# Substitutions in a nanobody designed against a bacterial plasmid stabilization protein

Target, plasmid stabilization protein: MEQKRFEVIFSPSAQKDLEKLEVDKALQLATDIKIYLETSPFPFGKTRIKKLTNFDPPLYRLRSGVFRIYYRIHPKEVIVLAITHKKNSEKFLKKFR

Starting nanobody (VHH), numbered sequentially along the chain: QVQLQESGGGLVQAGGSLRLSCAASGSSFSTKVFGWYRQAPGKEREFVAAINTVSKTNYADSVKGRFTISRDNAKNTVYLQMNSLKPEDTAVYYCAVLNLAEARWDYWGQGTQVTVSS

The two are predicted to dock like this:
Amino acid sequence: MEQKRFEVIFSPSAQKDLEKLEVDKALQLATDIKIYLETSPFPFGKTRIKKLTNFDPPLYRLRSGVFRIYYRIHPKEVIVLAITHKKNSEKFLKKFR
Amino acid sequence: QVQLQESGGGLVQAGGSLRLSCAASGSSFSTKVFGWYRQAPGKEREFVAAINTVSKTNYADSVKGRFTISRDNAKNTVYLQMNSLKPEDTAVYYCAVLNLAEARWDYWGQGTQVTVSS
Repeated sequence: MEQKRFEVIFSPSAQKDLEKLEVDKALQLATDIKIYLETSPFPFGKTRIKKLTNFDPPLYRLRSGVFRIYYRIHPKEVIVLAITHKKNSEKFLKKFR
Repeated sequence: QVQLQESGGGLVQAGGSLRLSCAASGSSFSTKVFGWYRQAPGKEREFVAAINTVSKTNYADSVKGRFTISRDNAKNTVYLQMNSLKPEDTAVYYCAVLNLAEARWDYWGQGTQVTVSS
């Protein structure tokens, strides 16, 4: 039985990214991200998660279909910072820095 | 905080029309995303329609072409125009505000009963 270990919170910028989708699809995607990350947001045992190099504090990326979800991990919290389409990931990372 | 109050329900014959209203009190109506859900006896609450901050809408397949969601930011009110009503539309209708920060619907109203007779 897996238990929730982290509260997953979508930042204002991530909320703005979700608002580009139809409401039902935005909620489904946000719910899927929340459920996937709330038990463990770390790459160990989860091949869809990558710790990105050269970010301080560490930045993580989750792959979900065509979407890339960028987040940071805090004690008992995961803050989702952005949700981008895979074709826009490189452009996003340049601007994120 | 937001408080929501639904109104406009009632008894109507199949094929008829009703217009539901969801009056919102509190701050920042224009920045909120609203949805309508319904719950028939013995069933789970199901999605009906939603409208975002720029009036983009989406609908459950069962109501497309018959129901129209709209919003009036000047009156702080969301509407659900229901046409070509069927007995299977009988339910309590609720409005709510989407909380994207936590991926859930919040501030549910008390609901308004819609009963469609055959």

All structures and effects on binding described here are computed rather than measured.

## CDR contacts with the target helices

What alanine 103 to valine does to predicted binding, relative to the starting design, is essentially nothing. Either side chain at this CDR3 position rests against target Ala30, within a helix. New contacts elsewhere with target Glu19 and Lys20 bring no net benefit, and the starting design remains the parent, the best design so far and the basis of the next mutant.

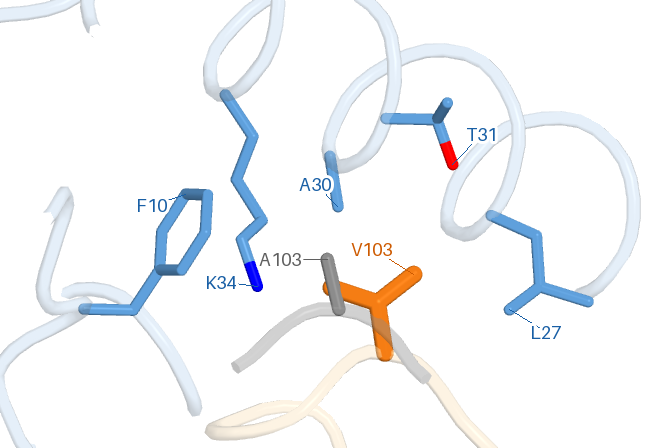
Alanine 103 to valine, with the old side chain in gray, the new one in orange, and target Phe10, Leu27, Ala30, Thr31 and Lys34 in blue. Dashes in these pictures mark polar contacts in a single prediction; only those that persist from model to model count as bonds in the text.

Changing asparagine 58 to isoleucine is expected to leave the nanobody a far weaker binder. In CDR2, Asn58 lies against target Glu22 and hydrogen bonds to Asp24 and the backbone of Val23, where a loop enters a helix. An isoleucine side chain can form neither bond, which may explain why the mutant has no reliably modelled binding mode.

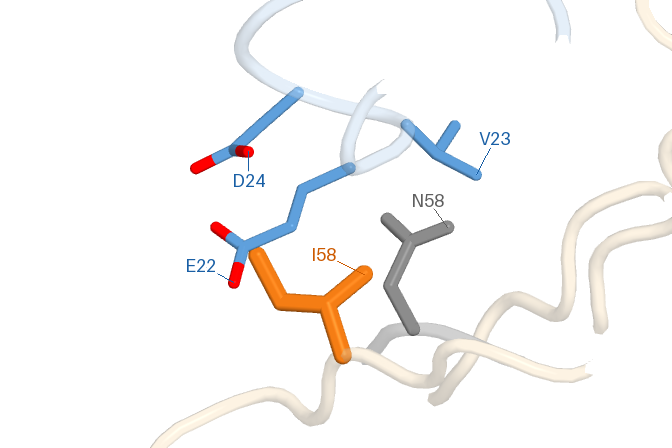
Asparagine 58 to isoleucine, beside target Glu22, Val23 and Asp24.

In a word, the prediction for leucine 100 to threonine with glutamate 102 to aspartate is neutral. In CDR3, Leu100 contacts target Gln15, Leu18 and Glu19, whereas Thr100 meets Leu18 and Ala26. Glu102 sits near the like charge of target Glu7 and bonds through its backbone to target Lys34, with which Asp102 instead forms a salt bridge. Gains and losses may cancel, as some packing on target Val23 and Ala30 disappears. Neither substitution is kept.

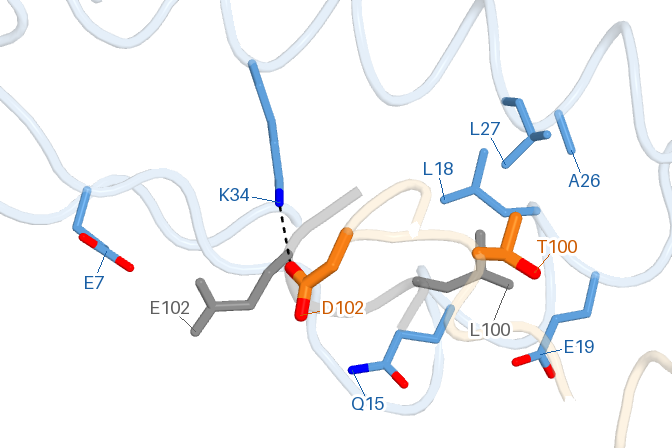
Leucine 100 to threonine and glutamate 102 to aspartate, with target residues including Glu7, Leu18, Ala26 and Lys34.

The computed verdict on valine 33 to threonine with leucine 98 to phenylalanine is greatly reduced binding. In the parent, CDR1 Val33 contacts target Val23, and CDR3 Leu98 grazes target Val23 and Leu27. The mutant cannot be placed on the target with confidence. Added polarity or added bulk could each disturb this nonpolar patch, but the two are not separated here.

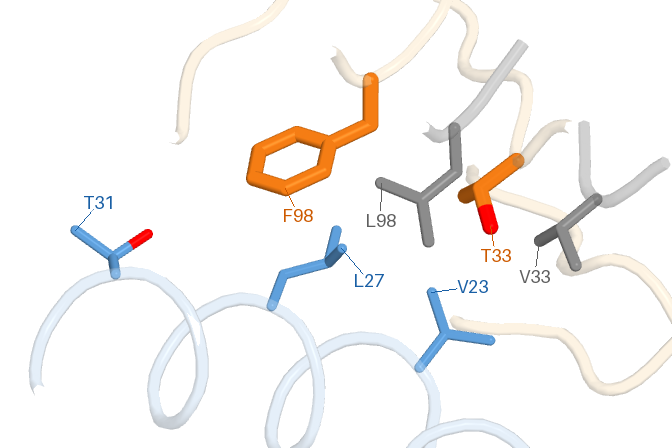
Valine 33 to threonine and leucine 98 to phenylalanine, near target Val23, Leu27 and Thr31.

What glutamate 102 to aspartate does on its own is reduce predicted binding. The shorter residue loses the backbone hydrogen bond to target Lys34 and only brushes it, without the salt bridge seen alongside Thr100. Binder Leu100 also loses contact with target Gln15. The threonine in the earlier pair therefore appears to offset a cost of the aspartate.

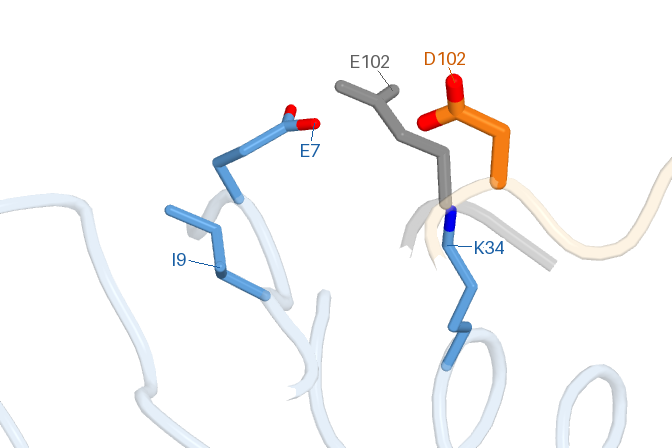
Glutamate 102 to aspartate, with target Glu7, Ile9 and Lys34.

Changing alanine 50 to valine is predicted to give a weaker binder. Both residues contact target Val23 from CDR2, but in the mutant binder Asn58 loses its hydrogen bond to the Val23 backbone. The branched side chain may hold the target slightly too far away for that bond. The starting design is still the parent.

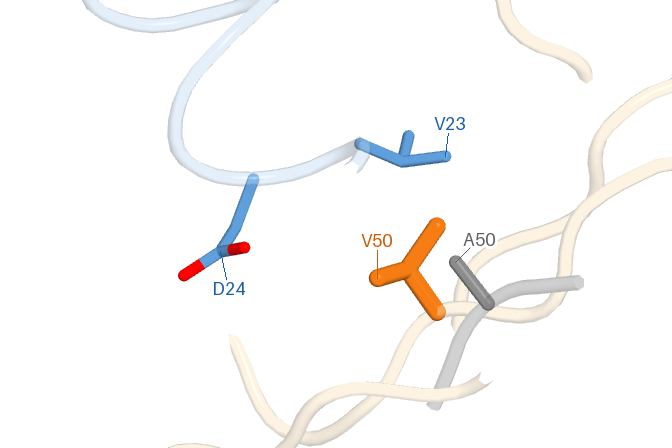
Alanine 50 to valine, beside target Val23 and Asp24.

## CDR3 along the target strand and helices

Summed up in a word, the prediction for glutamate 102 to tyrosine is better. Tyr102 keeps the backbone hydrogen bond to target Lys34 and lays its ring against Glu7 and the strand residue Ile9. The gain plausibly comes from exchanging charge repulsion for aromatic packing, which aspartate cannot do. This mutant becomes the parent.

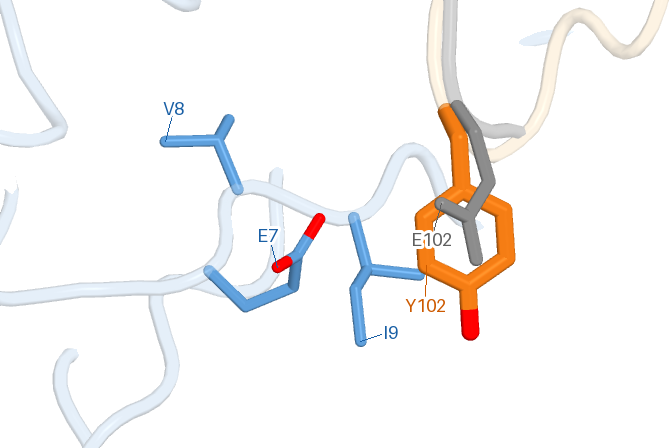
Glutamate 102 to tyrosine, with target Glu7, Val8 and Ile9.

The verdict on leucine 100 to arginine with tryptophan 105 to isoleucine is a large loss of predicted binding. In the parent, Leu100 lies along target Gln15, Leu18 and Glu19, while Trp105 covers target Val23 and Leu27. No dependable model of the mutant complex emerges. A long, charged side chain may fit poorly near target Leu18, although either substitution could be responsible.

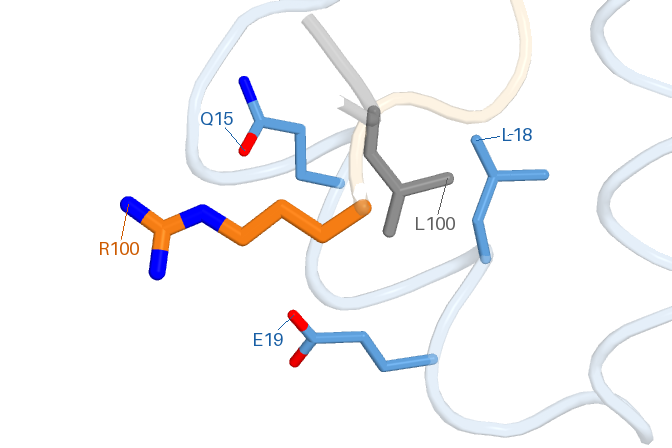
Leucine 100 to arginine, near target Gln15, Leu18 and Glu19.

The modelled effect of leucine 100 to asparagine on binding is essentially nil. Of the leucine's target contacts, Asn100 retains only Gln15. Packing shifts elsewhere, with binder Asn52 and Asn58 replacing Val33 and Trp105 against target Val23, which may compensate. Position 100 thus seems not to require a hydrophobic residue, though the parent keeps its leucine.

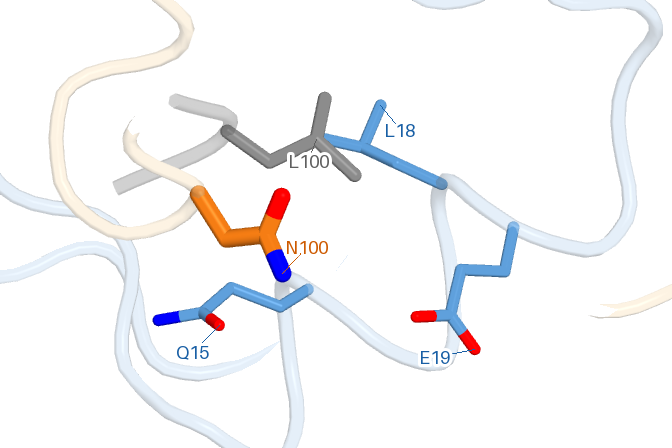
Leucine 100 to asparagine, near target Gln15, Leu18 and Glu19.

Changing arginine 104 to tyrosine is expected to leave an equally good binder. Both side chains make only glancing contact with target Leu27, so this CDR3 position probably contributes little directly. Arg104 is retained.

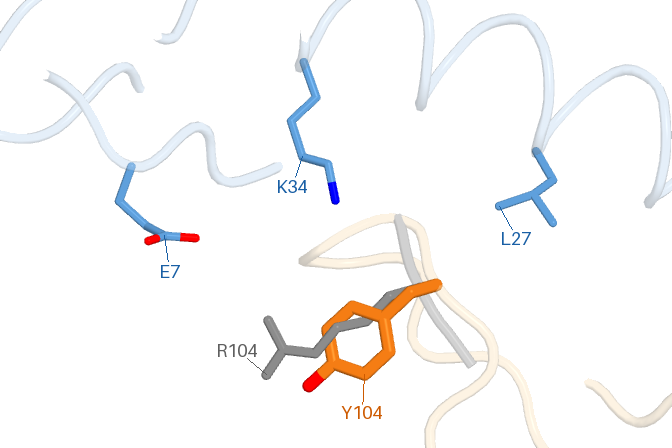
Arginine 104 to tyrosine, with target Glu7, Leu27 and Lys34.

## CDR2 at the loop between the helices

In a word, lysine 56 to leucine is predicted to be neutral. Lys56 skims target Glu22, and Leu56 skims both Glu22 and Lys20. Neither engages the target firmly, consistent with a peripheral position, and the parent is unchanged.

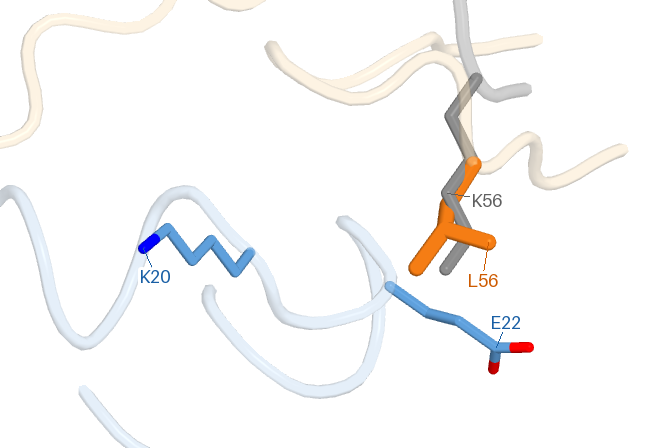
Lysine 56 to leucine, beside target Lys20 and Glu22.

The computed verdict on asparagine 58 to arginine is reduced binding. Asn58 rests against target Asp24 in the current parent, and Arg58 preserves that contact while adding a salt bridge. The contacts do not explain the loss. Together with the isoleucine mutant, it suggests that this site prefers a compact polar residue, and Asn58 stays.

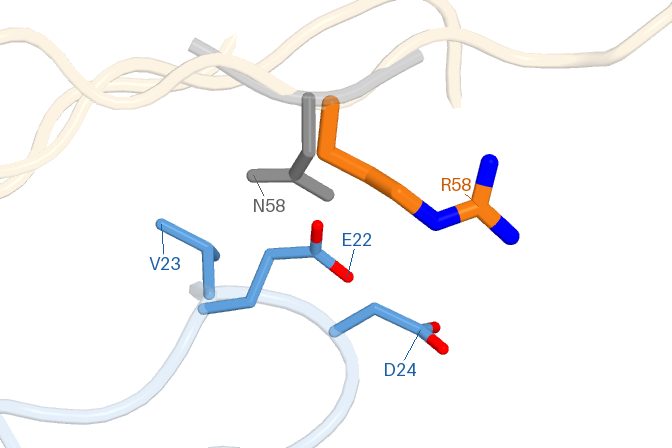
Asparagine 58 to arginine, beside target Glu22, Val23 and Asp24.

## CDR3 around target Phe10

What alanine 103 to leucine does to predicted binding is improve it. Ala103 contacts only target Ala30, whereas Leu103 also reaches Phe10 and Leu18, spanning nonpolar residues from the strand and both helices. Reach seems to matter, since the shorter valine, tested in the starting design, gains neither contact. Leu103 joins Tyr102 in the new parent.

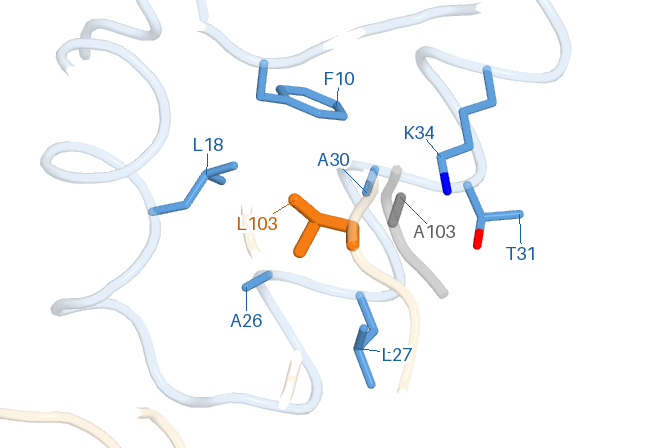
Alanine 103 to leucine, among target residues including Phe10, Leu18, Leu27 and Ala30.

Changing alanine 50 to serine and tyrosine 102 to arginine is expected to leave a weaker binder. Ser50 still touches target Val23. Arg102 keeps the backbone hydrogen bond to target Lys34 but trades the ring's packing on Glu7 and Ile9 for a salt bridge with Glu7. The charge pair may not repay the lost packing, or the serine hydroxyl may be unfavorable beside a valine. Neither is tested alone, and neither is kept.

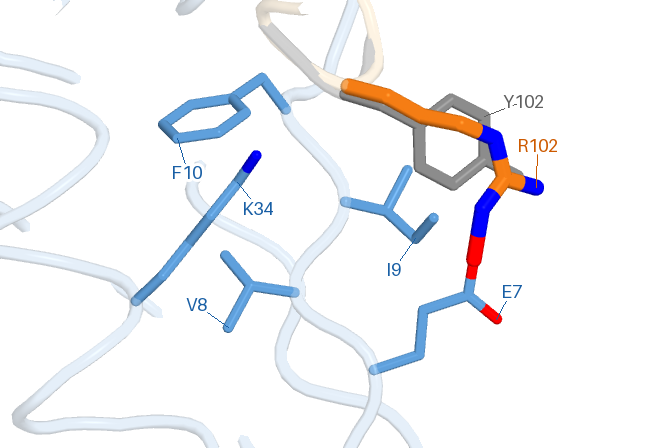
Tyrosine 102 to arginine, with target Glu7, Val8, Ile9, Phe10 and Lys34.

Put briefly, the prediction for alanine 101 to glycine is much worse. Both residues form a main-chain hydrogen bond with the backbone of target Phe10. Elsewhere, binder Tyr102 loses contact with target Glu7 and CDR2 contacts rearrange, but these shifts do not readily account for so large an effect. Glycine may make the loop more flexible and costlier to order against the strand. Ala101 is retained.

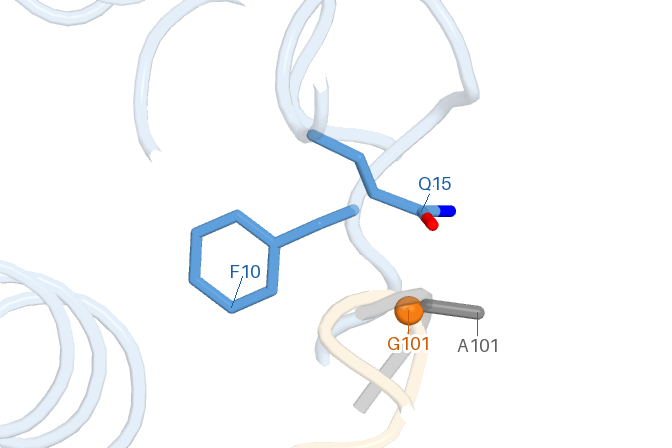
Alanine 101 to glycine, beside target Phe10 and Gln15.

## CDR2 at target Glu19 and Lys20

The verdict on threonine 53 to valine with tryptophan 105 to asparagine is improved predicted binding. Thr53 touches target Glu19 and hydrogen bonds to its backbone, whereas the similarly shaped Val53 gives up those bonds and fits against both Glu19 and Lys20. In CDR3, Asn105 makes no persistent contact in place of the tryptophan's packing on target Val23 and Leu27. Valine may suit the aliphatic portions of the two charged side chains, but the gain cannot be assigned to either substitution. Both pass into the parent.

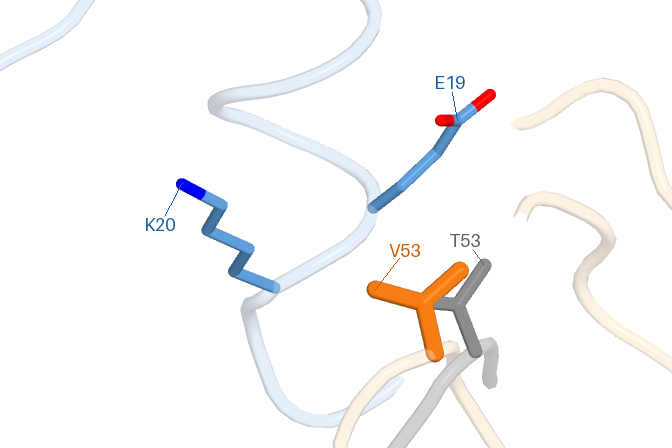
Threonine 53 to valine, beside target Glu19 and Lys20.

What valine 53 to glutamine does to predicted binding is reduce it sharply. Gln53 keeps contact with target Glu19 but not Lys20. Binder Val54 also leaves Lys20, and binder Asn52 loses its hydrogen bond to that residue's backbone. A short, branched side chain, whether threonine or valine, appears to seat this part of CDR2 better than a long, flexible one. The parent keeps Val53.

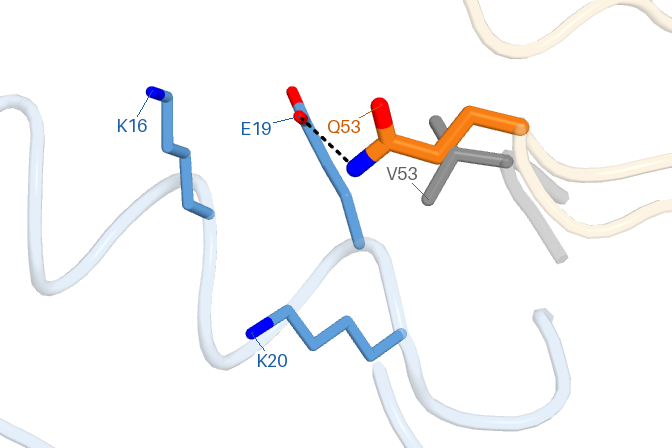
Valine 53 to glutamine, with target Lys16, Glu19 and Lys20.

## The interface as a whole

The best design carries Val53, Tyr102, Leu103 and Asn105. It is predicted to bind far better than the starting nanobody, and its interface is modelled with confidence.

Final sequence: QVQLQESGGGLVQAGGSLRLSCAASGSSFSTKVFGWYRQAPGKEREFVAAINVVSKTNYADSVKGRFTISRDNAKNTVYLQMNSLKPEDTAVYYCAVLNLAYLRNDYWGQGTQVTVSS

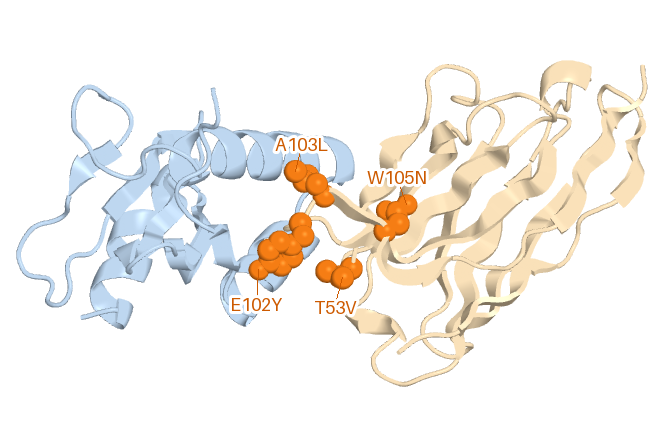
The final complex, with the target in pale blue, the nanobody in pale orange, and side chains that differ from the start as orange spheres.

The predictions favor a binder whose CDR3 packs against the target's strand and the neighboring helical surface. Position 102 does best with an uncharged aromatic residue: in the final model, Tyr102 lies on target Ile9 and Phe10 and hydrogen bonds to the Phe10 backbone. Position 103 benefits from a nonpolar side chain with leucine's reach, which in this model settles on target Leu27, Ala30 and Thr31. Position 101 favors alanine against target Phe10.

In CDR2, the predictions favor compact residues: alanine at 50 against target Val23, a short branched side chain at 53 against target Glu19 and Lys20, and asparagine at 58 to hydrogen bond with target Val23 and Asp24. Binder positions 56, 100 and 104 each tolerate a chemically different residue, and Trp105 is dispensable, at least alongside Val53.

The choices to avoid are an acidic residue at 102, glycine at 101, added bulk at 50, glutamine at 53, and isoleucine or arginine at 58. Thr33 with Phe98, Arg100 with Ile105, and Ser50 with Arg102 are disfavored as pairs. Although the site presents several charged residues, no mutant that adds a salt bridge improves on its parent, and every predicted gain comes with new packing by an uncharged side chain.